# An antibody Fv against elongation factor Tu

The starting design is an antibody Fv, modelled against a sequence from Pelagibius elongation factor Tu.

Starting design: VH: EVQLEQSGAELMKPGASVKISCKATGYPLTVGNVEWIKQRPGHSLEWIGEIKPELGRKYYNEKVKGKVTFTADASSNTAYMQLSSLTSEDSAVYYCARFVPPDGYWGQGTTLTVSS VL: DIELTQSPATLSVTPGDSVSLSCRASQSVDSYLHWYQQKSHESPRLLIKYVSESLSGIPSRFSGSGSGTDFTLSINSVETEDFGVYFCQQDYDNTVTFGGGTKLDIK

Target: MPQPTPDIEAEIRFLPTEEGGKNIPCRSGYFPNHDFGLPGSLNDARHSFPDVEEVRPGDTVRSEMTFLAPELQRGRLYEGFDFTVQEGNWIVGYGRVTKVLNPDLLQPVG

Here is the predicted structure of the unmutated complex.
Amino acid sequence: MPQPTPDIEAEIRFLPTEEGGKNIPCRSGYFPNHDFGLPGSLNDARHSFPDVEEVRPGDTVRSEMTFLAPELQRGRLYEGFDFTVQEGNWIVGYGRVTKVLNPDLLQPVG
Amino acid sequence: EVQLEQSGAELMKPGASVKISCKATGYPLTVGNVEWIKQRPGHSLEWIGEIKPELGRKYYNEKVKGKVTFTADASSNTAYMQLSSLTSEDSAVYYCARFVPPDGYWGQGTTLTVSS
Amino acid sequence: DIELTQSPATLSVTPGDSVSLSCRASQSVDSYLHWYQQKSHESPRLLIKYVSESLSGIPSRFSGSGSGTDFTLSINSVETEDFGVYFCQQDYDNTVTFGGGTKLDIK
């Protein structure tokens, strides 16, 4: 199946294992939960890490992200938007939007 | 070692407010979630909500809308839950917790008794 | 909200028996399902995370299984120290709910 066009670009700071982050590396295709400020909503997104083969706990990496349900983020996102990367309620990293690639998600200038 | 230490038991009158504290030792409070849970005697655990101190985000169970306020103080490594307009239905043990993972950490609980 | 239904509400067993405790979710929680033990007058203790991952120090007689909406905690050869209440908990989708609990009575 071809890769869909990403919705956003973000910088992801993955927590070191000793700070409660993951014990194992992850790779492109990683599909965790996120907190974009909408509790009780589907916030799953697939990550592509174009600059590296493997992301280790403690790394800061560029990610291209594709939402499972992008309509839930319609008109909400902007450069500098902070979010979490989670596996359930477990925070494994912190992200910041660096580009909003899908224009439907971009917060209107206001 | 990681510990969550809660403030002591409270005996309160209806209509009052109370603030329960949860002090973390062994890790910085800001690296994850702080969860708050209610348990009435003989009942199951009820999630009240959480605070993400790093982002300053707070989520409350809809059932407690307007009753509960979460705060956190990074300098003292302590989270707080304030309950307002107390009624007898607020009588319970209240826990703070950091769920999964790497380990689940729970405070010892704070017993709140509201009686007229 | 995702509702978790635990059954049975109470299990009375003799030490040495093996038991299975059920937790059913009202919608899929994927693998974001965890099991706790609570003994009288104590805080809950996490036993199993992500369906089947045992925490360090948890006796091997505890195991978890299932996926999606149907989950099971199994206790092989129950010991007297195992009595208490067992809760399932989900944390999918930035929300948290607990099941109603199964009370494990020894005798």

Numbering runs sequentially along each chain; antibody residues are marked heavy or light. All structures and binding effects here come from computer prediction, not bench measurement.

Heavy N33, E35 and E50 and light D91 hydrogen-bond to target N89. Heavy K52 and R57 form salt bridges with target D35, while heavy P101 and light Y50 rest against target W90.

## Round 1: light D93T and T95Y

Q: Would this variant bind better or worse than the starting design?

A: Far worse, by prediction. Light D93 hydrogen-bonds to the target's L42 backbone, and light T95 grazes target G40. The variant has no reliable pose, so the cause stays open.

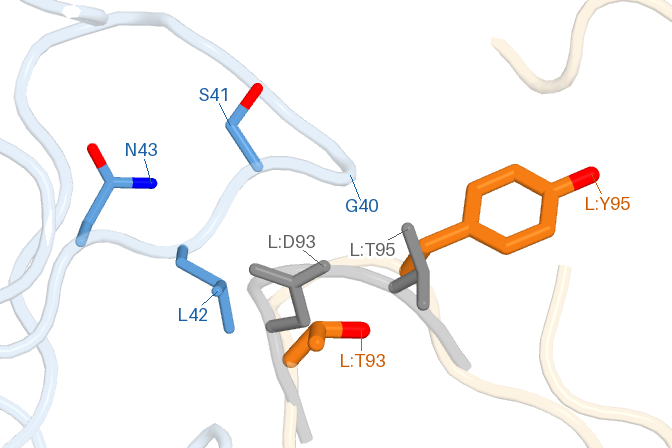
Light D93T and T95Y overlaid on the earlier pose near target G40 and L42, with old side chains gray, new ones orange and target residues blue. The close-ups each come from a single predicted structure, whose polar contacts are dashed; the text goes by what most predictions agree on, which may be fewer bonds.

## Round 2: heavy R98K and P101W

Q: Is this pair worth pursuing?

A: No, predicted binding is much weaker. Heavy R98 skims target E19 and G20, and heavy P101 lies against target W90. Tryptophan may be too bulky there, but no dependable pose confirms it.

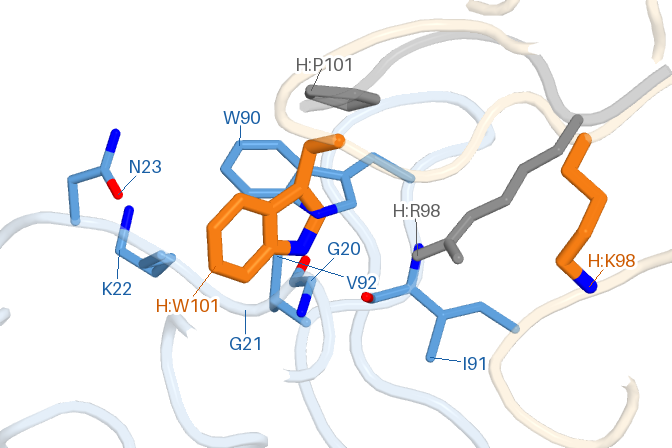
Heavy R98K and P101W overlaid on the earlier pose near target G20 and W90.

## Round 3: heavy V31L and P101G

Q: Will the target be held less tightly?

A: No, more tightly in the model. Heavy L31 keeps valine's backbone hydrogen bond to target Y94 and also reaches target L15 and E19, while heavy G101 gives up most contact with target W90. Leucine's reach may explain the gain, though neither swap is tested alone. Both are carried forward.

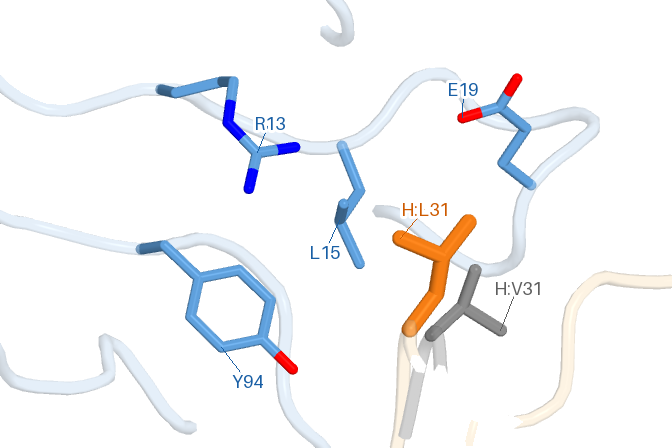
Heavy V31L beside target L15, E19 and Y94.

## Round 4: heavy G32P and F99H

Q: Good or bad for binding?

A: Very bad, the prediction says. Heavy G32 only brushes target I91 and Y94, as heavy F99 does target N89. Proline could strain the loop, but the variant's placement is too uncertain to tell.

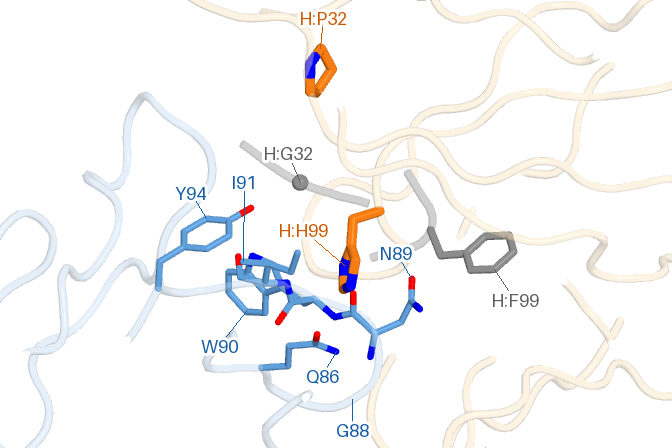
Heavy G32P and F99H overlaid on the earlier pose near target N89, I91 and Y94.

## Round 5: heavy R57Y and light D91T

Q: What do these swaps do to affinity?

A: They sharply reduce predicted affinity, leaving no trustworthy pose. Heavy R57 bonds to the target's D35 and D82 backbones and pairs with D35's charge, a salt bridge tyrosine cannot make. Light D91 bonds to the target's N89 backbone. Either swap could be costly.

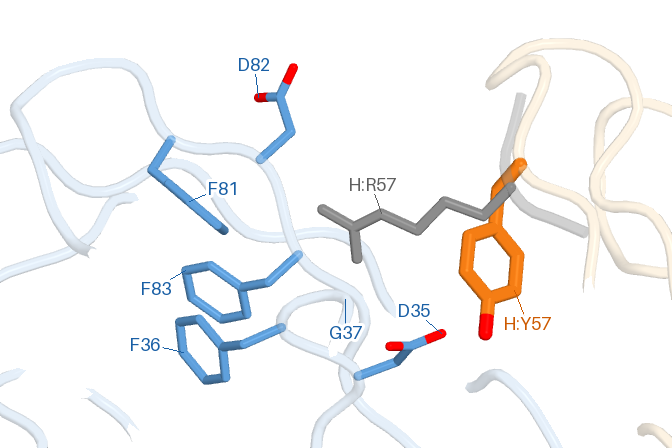
Heavy R57Y overlaid on the earlier pose near target D35 and D82.

## Round 6: light Y50V and D91R

Q: Is the effect on affinity positive, negative or null?

A: Strongly negative, as computed. Valine loses light Y50's backbone bond to target E87 and its packing on E87 and W90. Light R91 touches target N89 without aspartate's hydrogen bond, and heavy N33 loses its bond to that residue's backbone too.

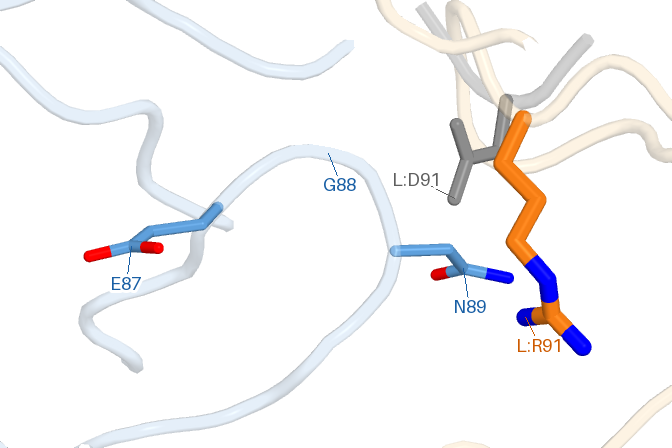
Light D91R beside target E87, G88 and N89.

## Round 7: heavy L31F and G101L

Q: Would this bind better or worse than the best design so far?

A: Much worse, in the model. Heavy L31 fits against target L15 and E19, and heavy G101 just reaches target W90. Both positions grow, so crowding is plausible, but no credible pose emerges.

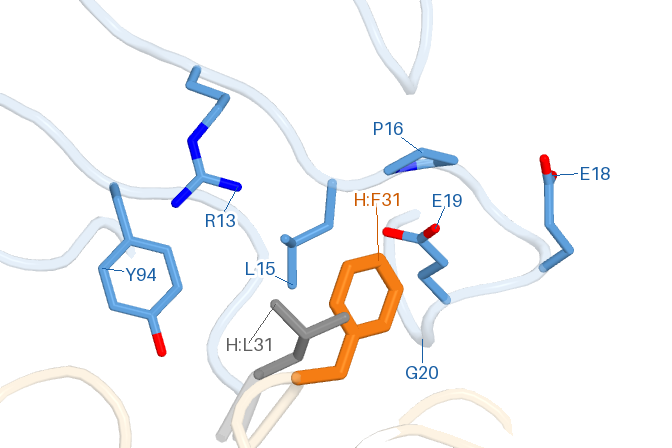
Heavy L31F overlaid on the earlier pose near target L15, E19 and Y94.

## Round 8: heavy R98Q and light N94L

Q: Are these swaps worth pursuing?

A: No, expected binding falls steeply. Heavy R98 hardly meets target G20, while light N94 sits against target G40 and L42. Both swaps reduce polarity, but without a settled pose the contacts explain little.

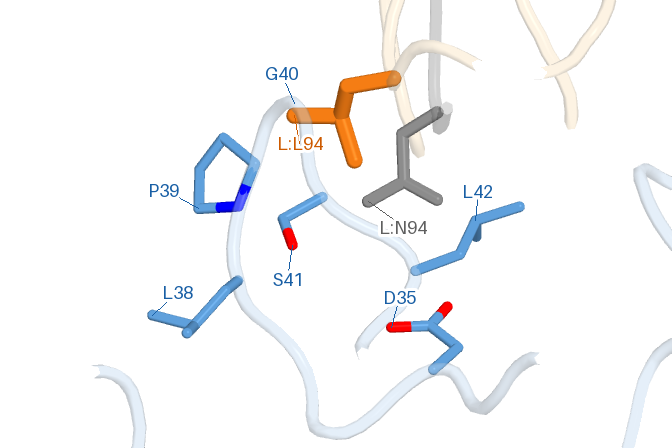
Light N94L overlaid on the earlier pose near target G40 and L42.

## Round 9: heavy G32S and light D91T

Q: Will the grip on the target loosen?

A: Yes, greatly, by prediction, and the pose is unreliable. Serine adds a small side chain near target I91 and Y94. Threonine removes light D91's carboxylate beside target N89; this position has now changed in several losing pairs, which casts suspicion on it.

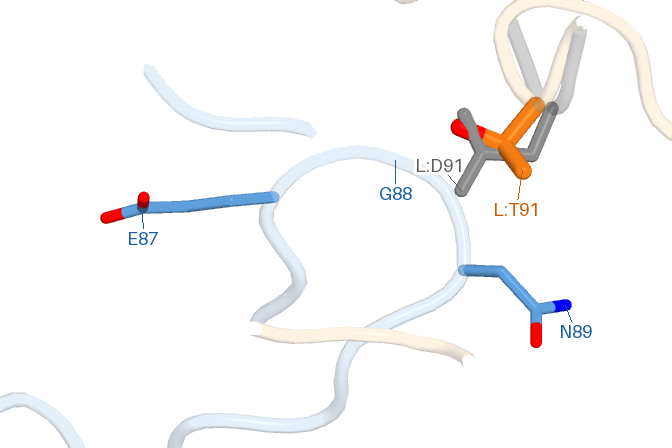
Light D91T overlaid on the earlier pose near target G88 and N89.

## Round 10: heavy E54K and light T95Y

Q: Good or bad for binding?

A: Good, as modelled. Heavy K54 gives up glutamate's salt bridge with target R13 but stays against target Y94. Light Y95 packs against target G40, which threonine only grazed. That contact may help, and round 1's loss evidently does not rule out this tyrosine. Both swaps join the best design so far.

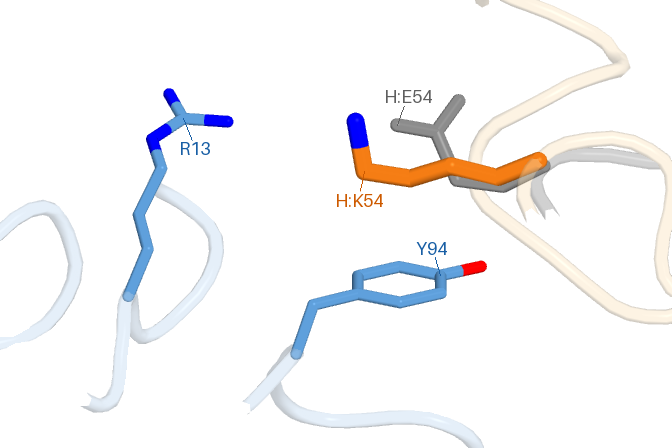
Heavy E54K beside target R13 and Y94.

## Round 11: heavy L55Y and light Y50Q

Q: What happens to affinity here?

A: Predicted affinity drops a long way. Heavy Y55 keeps leucine's contacts with target D82 and Y94 but loses F83 and T84. Light Q50 still hydrogen-bonds to target E87 but leaves W90. Lost packing is a likely cause.

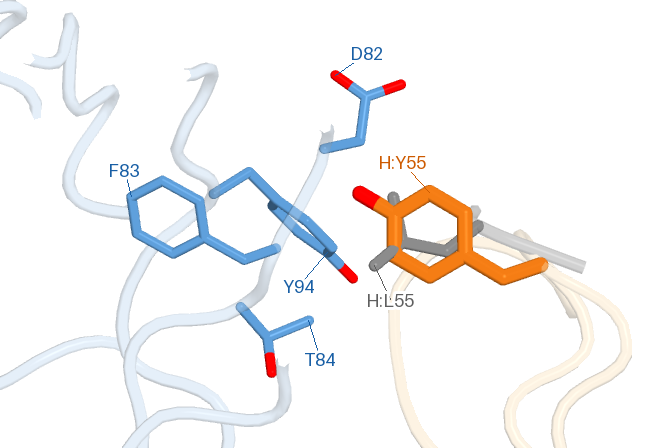
Heavy L55Y beside target D82, F83, T84 and Y94.

## Round 12: heavy Y59W and G101Y

Q: Is the effect positive, negative or null?

A: The computed effect is heavily negative. Heavy W59 retains tyrosine's contacts with target D35 and P39 and adds G37 and L38. Heavy Y101 trades glycine's backbone bond to target W90 for packing there and a bond to target N23. Heavy P102 leaves target G20, hinting at a displaced loop; otherwise the contacts do not explain the loss.

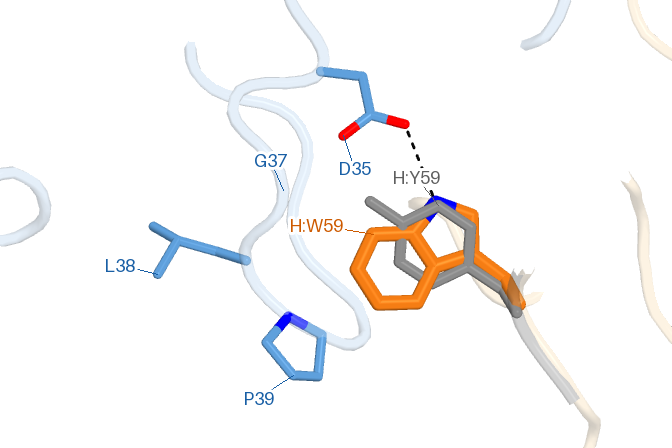
Heavy Y59W beside target D35, G37, L38 and P39.

## Round 13: heavy E35R and light Y32E

Q: Better or worse than the best design so far?

A: Far worse, by prediction. Heavy R35 still bonds to target N89, but heavy N33 loses that residue's backbone and target I91. Light E32 forfeits tyrosine's bond to target N33 and its packing on target E87 and G88. A new negative charge near target E87 may also hurt.

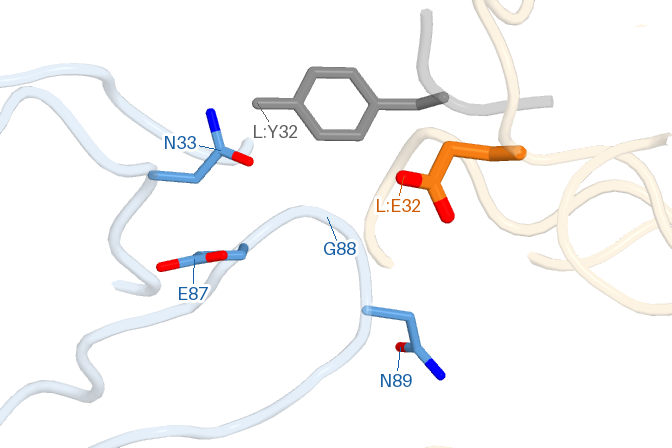
Light Y32E beside target N33, E87, G88 and N89.

## Round 14: heavy G32R and light N94L

Q: Is this variant worth pursuing?

A: No, modelled binding is weaker. Heavy R32 gains packing and a backbone bond at target I91. Light L94 keeps its packing but loses asparagine's bonds to the target's L38 and S41 backbones, which may outweigh that gain.

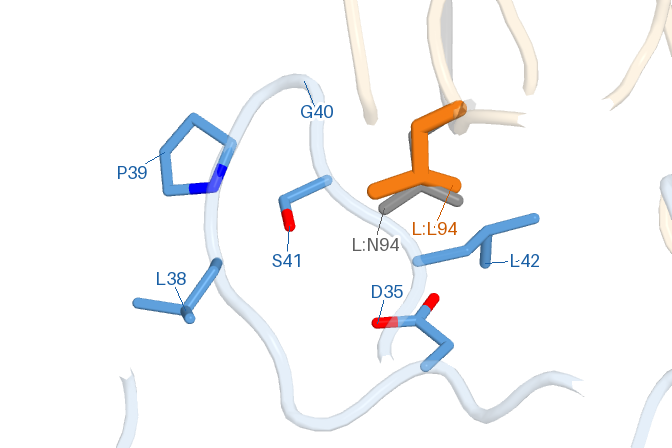
Light N94L beside target L38, G40, S41 and L42.

## Round 15: heavy G32S and F99L

Q: Will the target be bound less tightly?

A: No, more tightly, as predicted, and both swaps are kept. Heavy S32 still only brushes target I91 and Y94, and heavy L99 target N89, so contacts do not explain the gain. Serine's success here points further toward light D91T as round 9's problem.

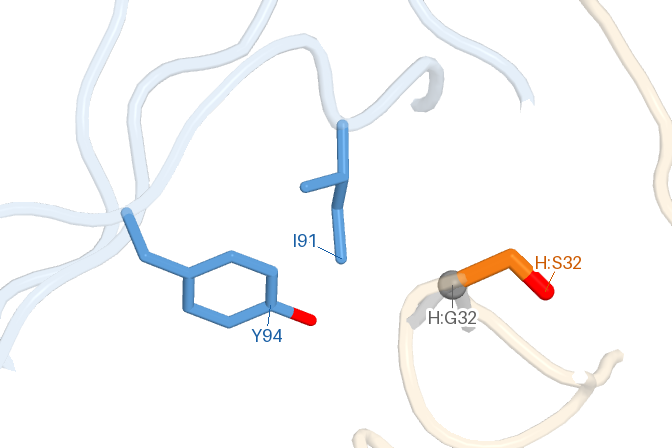
Heavy G32S beside target I91 and Y94.

## What the target wants

The best design overall carries heavy V31L, G32S, E54K, F99L and P101G with light T95Y. It is predicted to bind far better than the start, with a confidently modelled interface.

Final design: VH: EVQLEQSGAELMKPGASVKISCKATGYPLTLSNVEWIKQRPGHSLEWIGEIKPKLGRKYYNEKVKGKVTFTADASSNTAYMQLSSLTSEDSAVYYCARLVGPDGYWGQGTTLTVSS VL: DIELTQSPATLSVTPGDSVSLSCRASQSVDSYLHWYQQKSHESPRLLIKYVSESLSGIPSRFSGSGSGTDFTLSINSVETEDFGVYFCQQDYDNYVTFGGGTKLDIK

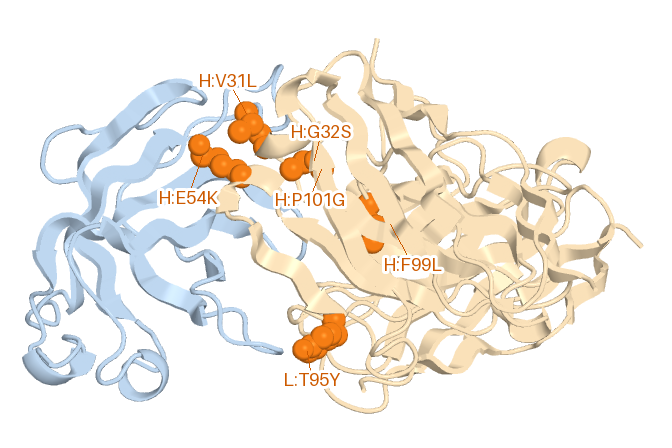
The final complex, with target pale blue, binder pale orange and changed side chains as orange spheres.

The predictions favor polar partners around target N89: heavy N33, E35 and E50, and light D91. They favor positive heavy K52 and R57 at target D35, with heavy Y59 alongside, and asparagine at light 94 to bond with the target's backbone.

For packing, they favor leucine at heavy 31 and 55 around target Y94, tyrosine at light 32 and 50 along target E87, G88 and W90, and tyrosine at light 95 against target P39 and G40.

They argue against bulk at heavy 101, proline or arginine at heavy 32, and replacing light D91, Y50 or N94. Because swaps come in pairs, each preference remains an inference.